Scientist: The target is interleukin-36 receptor antagonist protein, with this sequence: MMVLSGALCFRMKDSALKVLYLHNNQLLAGGLHAEKVIKGEEISVVPNRALDASLSPVILGVQGGSQCLSCGTEKGPILKLEPVNIMELYLGAKESKSFTFYRRDMGLTSSFESAAYPGWFLCTSPEADQPVRLTQIPEDPAWDAPITDFYFQQCD

The starting minibinder is: MERRERTLKELLREAIDPDFKFFKSLLLSSIRLNRAEGSDYREDPSYRRDLRLLRQLERAYRRRRRQ

Here is the predicted structure of the unmutated complex.
Amino acid sequence: MMVLSGALCFRMKDSALKVLYLHNNQLLAGGLHAEKVIKGEEISVVPNRALDASLSPVILGVQGGSQCLSCGTEKGPILKLEPVNIMELYLGAKESKSFTFYRRDMGLTSSFESAAYPGWFLCTSPEADQPVRLTQIPEDPAWDAPITDFYFQQCD
Amino acid sequence: MERRERTLKELLREAIDPDFKFFKSLLLSSIRLNRAEGSDYREDPSYRRDLRLLRQLERAYRRRRRQ
């Protein structure tokens, strides 16, 4: 019951098709070898029912929803995996903004803006096998700017 | 496959009306990606599973509205 991955489970890829996977309790975006050796992590996704549904607030989990992506510390926006059951956040009444991203649908991809830190987005590096993190979107993006667009593909 | 459909049914018992739009949006996003990948997507097991889940979602929503 604590795992949602069976029905609405997704693998995430950035727009450069790097697959999100877990390594040493850290979410990384893999390149060529990750797709051949390590399957992408099954990402659990639920809406945050305590916030305005028109903004598409979502909570993202890994390891069957036993850990959730969390934004922020007292020192600024840092992406963490916190050991919180995603179903408890889904069924609970708390706003849980630190666990929440606003999903913006852009056709084939989505972006994920932190609800706790407006203007900060989930991103990957152009280099393979680097951590998923949070970034502000630069006004003059260079060729090596962080990637903030992601595909969802249903598991299995 | 049937296990995943039962799990969706269990999730939908807890769902409220805005949740149905959210889950549908995710399934449609997956369907759009499968179509864009270009091969014979209609025979892809992932695409067919997405369609079955979408139908299950829509049936659950209709049942909820009738009550």
């Amino acid at each position: 019951m604590m795992v949602l991955s069976g029905a609405l489970c997704f693998r995430m890829k950035d727009s450069a098709l790097k697959v999100l996977y877990l390594h040493n309790n850290q979410l990384l975006a893999g390149g060529l070898h990750a797709e051949k050796v390590i399957k992408g992590e099954e990402i659990s996704v639920v809406p945050n029912r305590a916030l305005d549904a028109s903004l598409s607030p979502v909570i993202l989990g890994v390891q069957g929803g036993s850990q959730c992506l969390s934004c922020g510390t007292e020192k600024g926006p840092i992406l963490k995996l916190e050991p919180v059951n995603i179903m408890e956040l889904y069924l609970g009444a708390k706003e849980s903004k630190s666990f929440t991203f606003y999903r913006r649908d852009m056709g084939l991809t989505s972006s994920f803006e932190s609800a706790a830190y407006p203007g900060w987005f989930l991103c990957t590096s152009p280099e393979a096998d680097q951590p998923v993190r949070l970034t502000q979107i630069p006004e003059d993006p260079a060729w090596d700017a962080p990637i903030t667009d992601f595909y969802f593909q249903q598991c299995d | 496959m049937e296990r995943r459909e039962r799990t969706l049914k269990e999730l939908l018992r807890e769902a409220i009306d805005p949740d149905f739009k959210f889950f549908k949006s995710l399934l449609l996003s997956s369907i759009r990606l499968n179509r864009a990948e270009g091969s014979d997507y209609r025979e892809d097991p992932s695409y067919r599973r997405d369609l079955r889940l979408l139908r299950q979602l829509e049936r659950a929503y209709r049942r909820r509205r009738r009550q």

All structures and binding outcomes here are computed predictions, not measurements.

In what direction, if any, would the binder changes Phe23→Ile and Glu37→Gln move binding?

Colleague: Predicted binding stays put, so the starting design remains the current lead. Both positions lie in helix 2. Phe23 rests against the target's Leu8 and Pro47, while the smaller isoleucine reaches only Leu8. Glu37 hydrogen-bonds to target Gln153, whereas glutamine just brushes it and Lys13. Together, these losses seem tolerable.

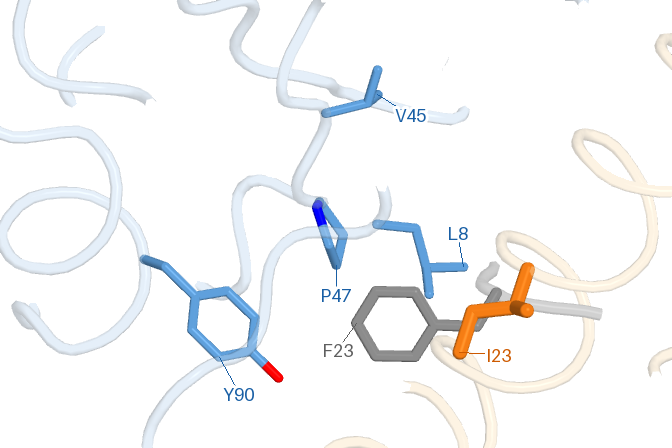
Phe23→Ile near target Leu8, Pro47 and Tyr90, with the old side chain gray, the new one orange and target residues blue. These views use one predicted model apiece and draw its polar contacts as dashes; the discussion ignores those that don't recur across predictions.

Scientist: Ile16→Leu: keep or toss, binding-wise?

Colleague: Either; modelled binding is about the same, and Ile16 stays. Both side chains lean on the target's Arg49 from a binder loop, and their similar size and nonpolar character probably let them do the same job.

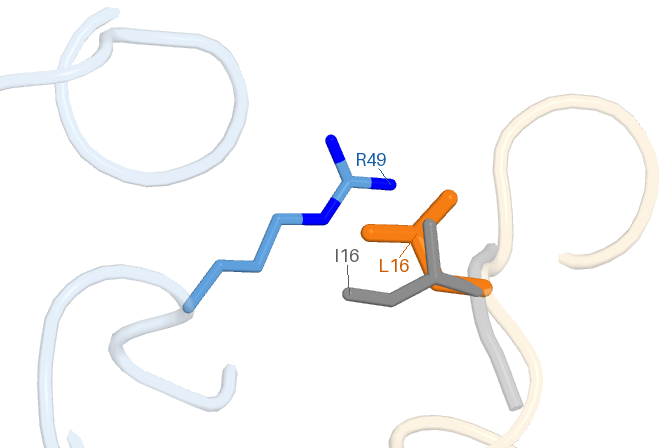
Ile16→Leu beside target Arg49.

Scientist: Estimate whether Phe22→Ile improves, impairs or maintains binding.

Colleague: It is predicted to improve binding greatly, and Ile22 joins the current lead. In helix 2, Phe22 lies against target Val45, Val46, Pro47 and Val58. Isoleucine keeps Pro47 and trades the valines for Ala53 and Ser56. A compact, branched side chain may fit this patch more comfortably than a broad ring.

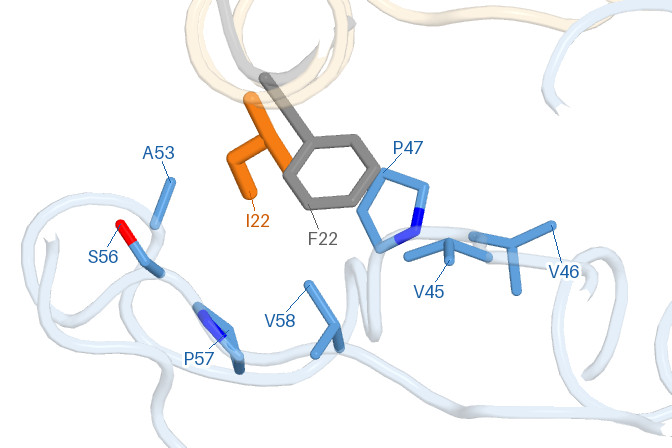
Phe22→Ile among target Val45, Pro47, Ala53, Ser56 and Val58.

Scientist: Should Ile22→Val go into affinity maturation?

Colleague: No; it is expected to undermine binding, so Ile22 stays. Valine still meets target Pro47 and Ala53 but loses Ser56. It is branched like isoleucine and one carbon shorter, which suggests that reach matters here as well as shape.

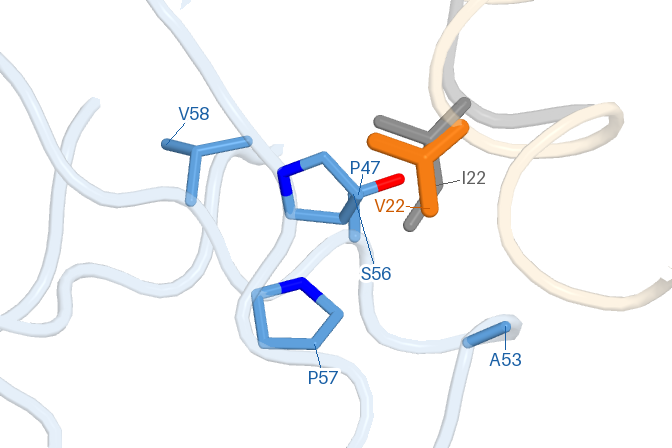
Ile22→Val near target Pro47, Ala53 and Ser56.

Scientist: Is the variant with Arg4→His and Leu11→Glu predicted to bind more strongly?

Colleague: No, it is predicted to bind more weakly, and both helix 1 changes are dropped. Arg4 touches target Gly6, while histidine finds no stable partner. Leu11 sits against target Leu4, Leu8 and Tyr90, while glutamate meets only Leu91. The binder shifts, and its Glu14 loses a backbone hydrogen bond to target Arg49. Putting a charge on a greasy patch is a plausible cause, but this round cannot separate the two changes.

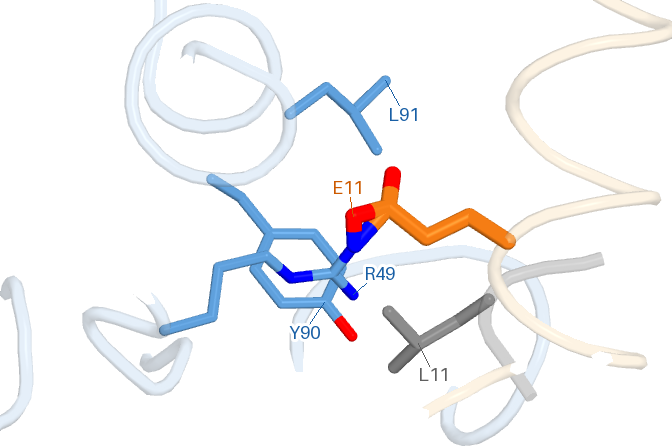
Leu11→Glu near target Arg49, Tyr90 and Leu91, with the old binder overlaid on the new pose.

Scientist: Explain what Glu10→Asp with Ala15→Asn does to binding.

Colleague: The pair severely impairs predicted binding and is left out. Glu10, in helix 1, touches target Met2, and Ala15, in the following loop, grazes target Arg49 and Tyr90. Neither replacement holds a contact. The binder moves, separating its Leu11 from target Tyr90 and breaking its Glu14 backbone bond to target Arg49. Aspartate suits helices less well and asparagine may reshape the loop, so either could be responsible.

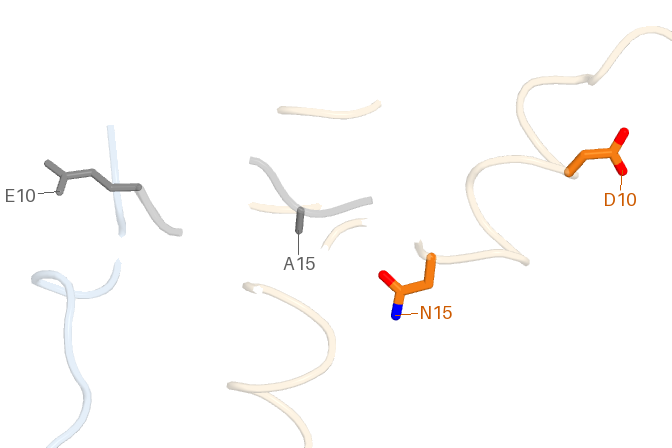
Glu10→Asp and Ala15→Asn, with the old binder overlaid on the new pose.

Scientist: In what direction, if any, would Glu2→Thr move binding?

Colleague: Upward, in the prediction, so Thr2 enters the current lead. Neither residue makes a lasting target contact from this N-terminal loop. Nearby, binder Arg4 gains a contact with target Cys9. Threonine may help the start of helix 1 settle, but the contacts alone do not explain the gain.

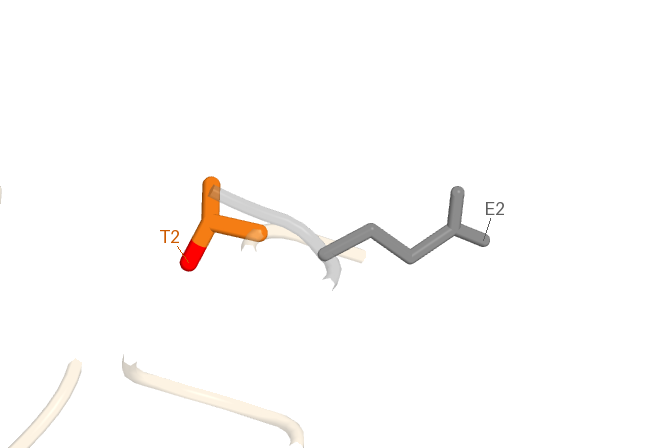
Glu2→Thr, with no target residue close enough to draw.

Scientist: Phe23→Met with Leu33→Met: keep or toss?

Colleague: Toss; computed binding worsens sharply. Both helix 2 positions keep their target partners, Leu8 and Pro47 for position 23, and Tyr151 and Gln153 for position 33. Elsewhere a few contacts form, but binder Leu11 leaves target Leu8, and the binder's own Arg49 loses a hydrogen bond to the backbone of target Gln154. Two flexible methionines may hold the interface less firmly, though the local contacts reveal little.

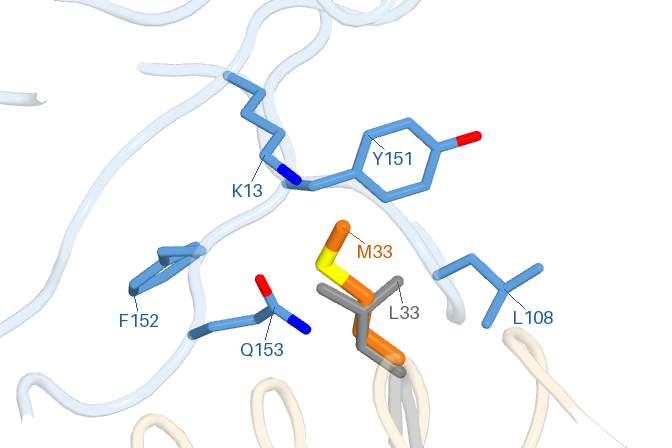
Leu33→Met near target Tyr151, Phe152 and Gln153.

Scientist: Estimate whether Asp50→Met improves, impairs or maintains binding.

Colleague: It is expected to impair binding badly, so Asp50 stays. Either residue touches target Gln154 from helix 3. With methionine, however, binder Asn34 and Arg49 lose hydrogen bonds to target Gln153 and the Gln154 backbone, respectively, and binder Leu11 parts from target Leu8. The small carboxylate may organize a polar network that methionine cannot support.

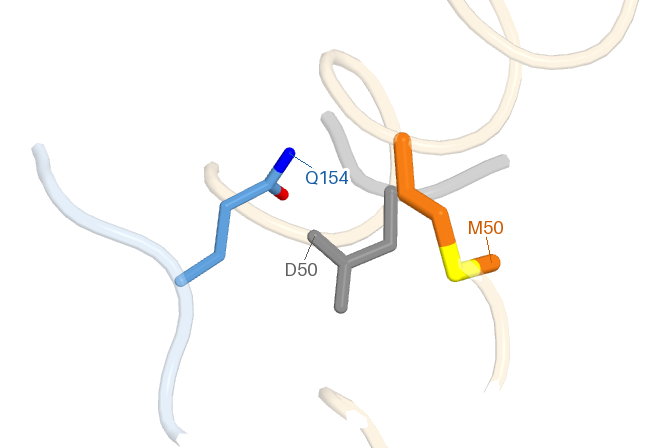
Asp50→Met beside target Gln154.

Scientist: Should Ile16→Asp and Glu37→Gln go into affinity maturation?

Colleague: No; together they weaken modelled binding. Aspartate scarcely reaches target Arg49, where Ile16 rests, and Gln37 gives up the hydrogen bond to target Gln153. Since Glu37→Gln is tolerated in the first round's pair, suspicion leans toward Asp16, without proof. Nonpolar contact with this arginine may be worth more than another opposite charge nearby.

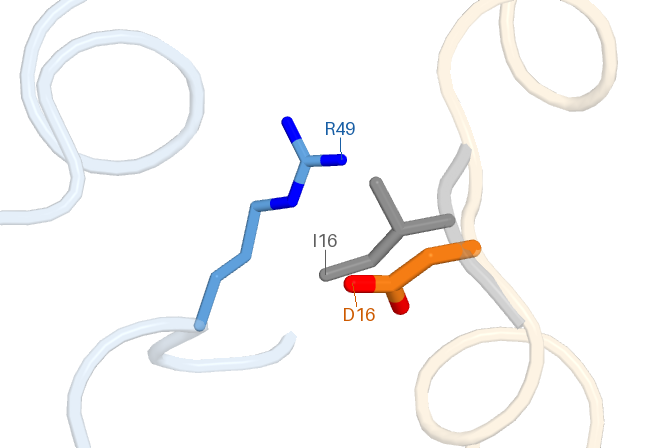
Ile16→Asp beside target Arg49.

Scientist: Is the Ala15→Gly variant predicted to bind more strongly?

Colleague: No, its predicted binding is far weaker, and Ala15 stays. Removing the methyl group ends only light contact with target Arg49 and Tyr90, yet the binder repositions. Its Arg4 and Glu14 lose hydrogen bonds to target Asp156 and Arg49, respectively, and its Leu11 leaves target Leu8. Alanine may hold the loop in a shape that neither glycine nor, perhaps, asparagine maintains.

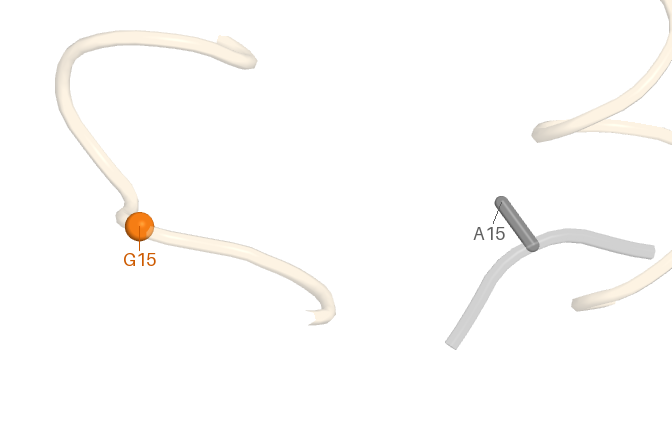
Ala15→Gly, with the old binder overlaid on the new pose.

Scientist: Explain what Leu27→Phe with Leu33→Val does to binding.

Colleague: The pair enhances predicted binding, and both helix 2 changes join the current lead. Leu27 only skims target Gln154, whereas phenylalanine lies against both Gln154 and Leu8. Valine preserves the contacts with target Tyr151 and Gln153, and binder Asp50 gains a hydrogen bond to target Gln154. The ring plausibly fills a gap, but neither change is tested alone.

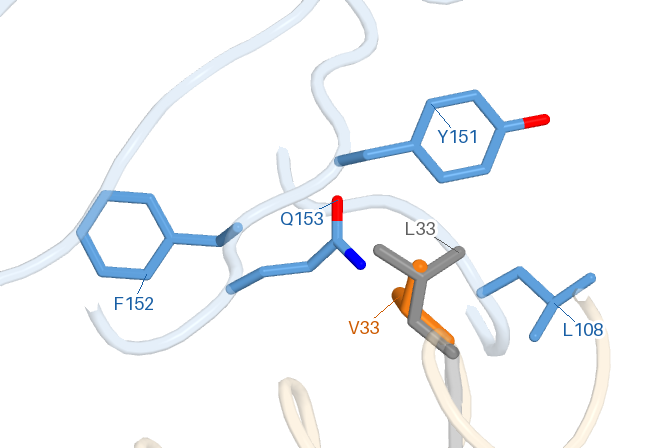
Leu33→Val near target Leu108, Tyr151 and Gln153.

Scientist: In what direction, if any, would Leu53→Val move binding?

Colleague: Downward, as modelled, so Leu53 stays. Both residues merely graze target Gln154 from helix 3. Binder Arg49 gains contact with target Asp156 but loses its bond to the Gln154 backbone, and binder Asp19 loses its salt bridge to target Arg49. The effect looks indirect: valine is shorter and less suited to helices, so it may support the fold less well.

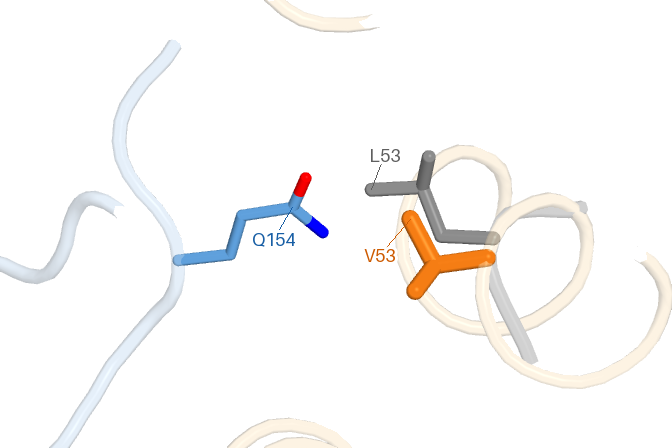
Leu53→Val beside target Gln154.

Scientist: Val33→Tyr: keep or toss, binding-wise?

Colleague: Either; predicted binding is comparable, and the current lead retains valine. Tyrosine still meets target Tyr151 and Gln153 and adds a hydrogen bond to Lys13. Meanwhile, binder Glu37 loses its bond to target Gln153, and binder Ala36 leaves target Leu108. The gains and losses may cancel.

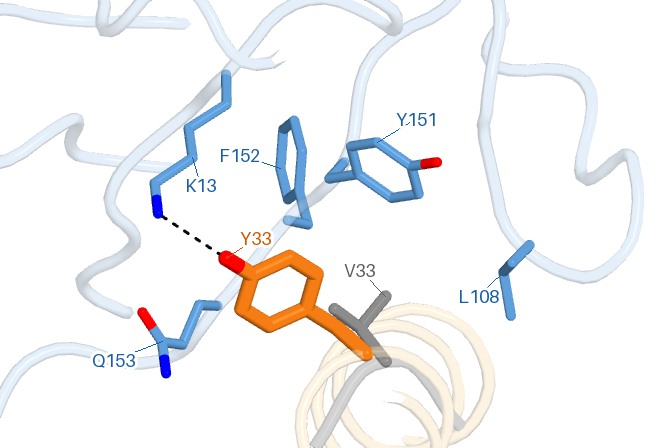
Val33→Tyr near target Lys13, Tyr151 and Gln153.

Scientist: Estimate whether Leu53→Lys improves, impairs or maintains binding.

Colleague: It is predicted to impair binding heavily and is discarded. Lysine exchanges a faint contact with target Gln154 for equally faint ones with Ala7 and Leu8. The binder shifts, its Arg4 losing target Cys9 and Asp156, and its Thr7 losing target Gly6, despite new contacts elsewhere. Taken with the valine result, this suggests that leucine's shape and nonpolar bulk help position the helices.

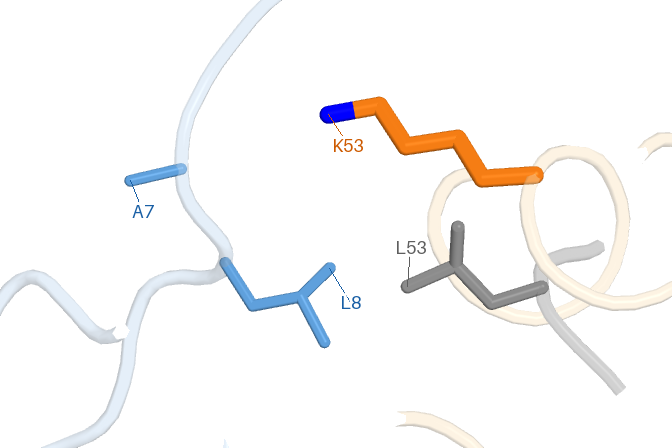
Leu53→Lys near target Ala7 and Leu8, with the old binder overlaid on the new pose.

Scientist: Should Arg32→Ala go into affinity maturation?

Colleague: It is optional; computed binding seems unaffected, and Arg32 stays. From helix 2, arginine forms a salt bridge with target Asp105 and a hydrogen bond to the Gly107 backbone, while alanine only brushes target Leu108. Those polar bonds may do little more than repay the cost of shedding water and immobilizing a long side chain.

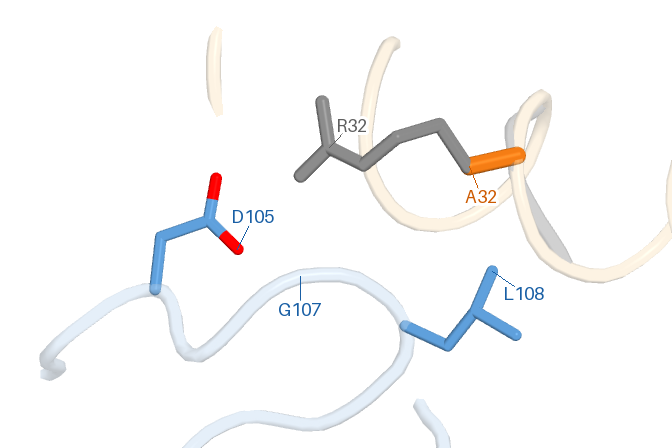
Arg32→Ala near target Asp105, Gly107 and Leu108.

Scientist: Is the variant with Arg4→Gln and Phe27→Trp predicted to bind more strongly?

Colleague: No, it is predicted to bind far more weakly, and neither change is kept. In the current lead, Arg4 touches target Cys9, pairs with Glu42 and hydrogen-bonds to the Asp156 backbone, while Phe27 spans target Leu8 and Gln154. The variant cannot be placed reliably, so its contacts are unknown. The lost charge, the larger ring or both could be to blame.

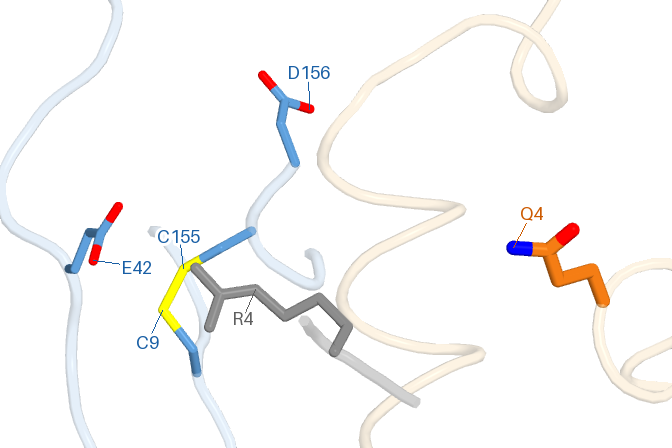
Arg4→Gln near target Cys9, Glu42 and Asp156, with the variant overlaid on the earlier pose.

Scientist: Explain what Thr7→His with Asp19→Arg does to binding.

Colleague: The pair greatly impairs modelled binding and is set aside. Thr7, in helix 1, touches target Gly6. Asp19, in helix 2, rests on target Pro47, hydrogen-bonds to Tyr90 and forms a salt bridge with Arg49. Again, no trustworthy arrangement emerges for the variant. Reversing the charge could repel the target's arginine, though crowding by histidine may also contribute.

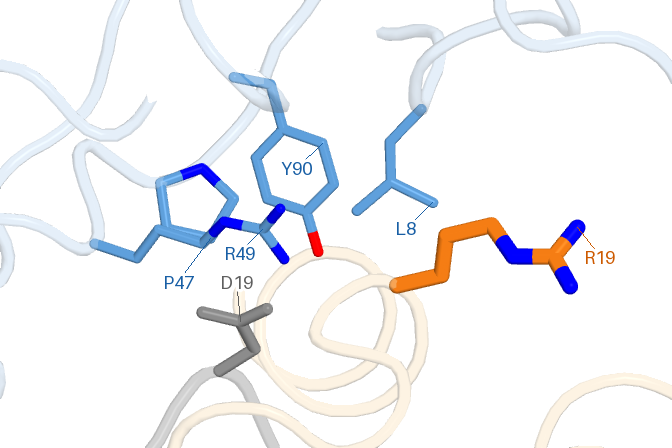
Asp19→Arg near target Pro47, Arg49 and Tyr90, with the variant overlaid on the earlier pose.

Scientist: In what direction, if any, would Phe23→Met alone move binding?

Colleague: Predicted binding holds roughly level, and Phe23 stays. Methionine keeps target Leu8 but loses Pro47, and binder Asp19 loses its salt bridge to target Arg49. Covering Leu8 with something nonpolar may be enough. The earlier double-methionine drop could therefore reflect Met33 or the combination, although the binder now also carries Phe27, which might compensate.

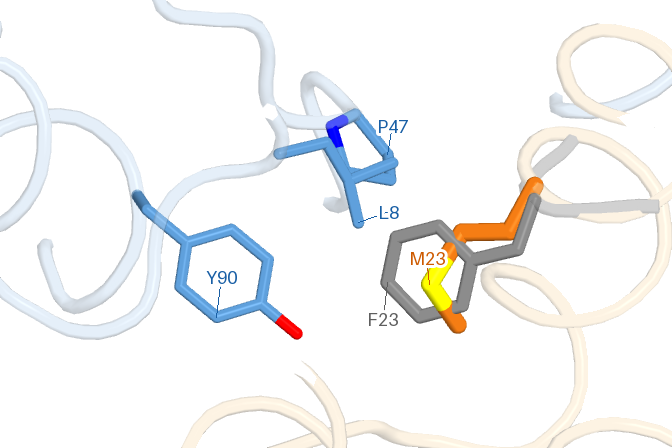
Phe23→Met near target Leu8, Pro47 and Tyr90.

Scientist: Which design comes out best overall?

Colleague: The one carrying Glu2→Thr, Phe22→Ile, Leu27→Phe and Leu33→Val. It is predicted to bind far better than the start, with a confidently modelled interface. Its sequence is: MTRRERTLKELLREAIDPDFKIFKSLFLSSIRVNRAEGSDYREDPSYRRDLRLLRQLERAYRRRRRQ

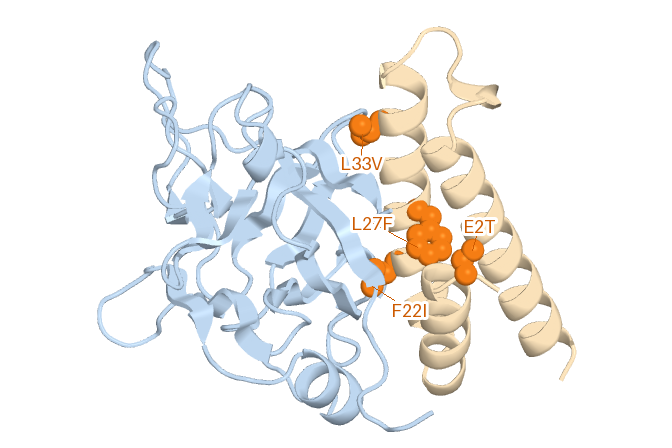
The final complex, with the target pale blue, the binder pale orange and side chains that differ from the start as orange spheres.

Scientist: What does this target want from a binder?

Colleague: The predictions favor a nonpolar face on helix 2. Isoleucine at binder position 22, against target Pro47, Ala53 and Ser56, does better than phenylalanine or valine. Binder Leu11, Phe23 and Phe27 cover target Leu8, with some latitude at 23, and the untested Leu26 sits on target Phe10, Val45 and Phe152. Binder position 33 accepts valine or tyrosine.

Around that face, they favor polar partners: binder Asp19 by target Arg49 and Tyr90, binder Arg4 by target Glu42 and Asp156, and binder Asn34, Arg49 and Asp50 along the target's C-terminal stretch. Of these, only Asp50 is tested alone. The salt bridge from binder Arg32 appears dispensable.

Binder Thr2, Ala15 and Leu53 are also favored despite little or no target contact. The predictions argue against glycine at 15, methionine at 50, and valine or lysine at 53. Less certainly, because the evidence comes from paired changes, they discourage acidic residues at 11 or 16, a positive charge at 19, and methionines at both 23 and 33.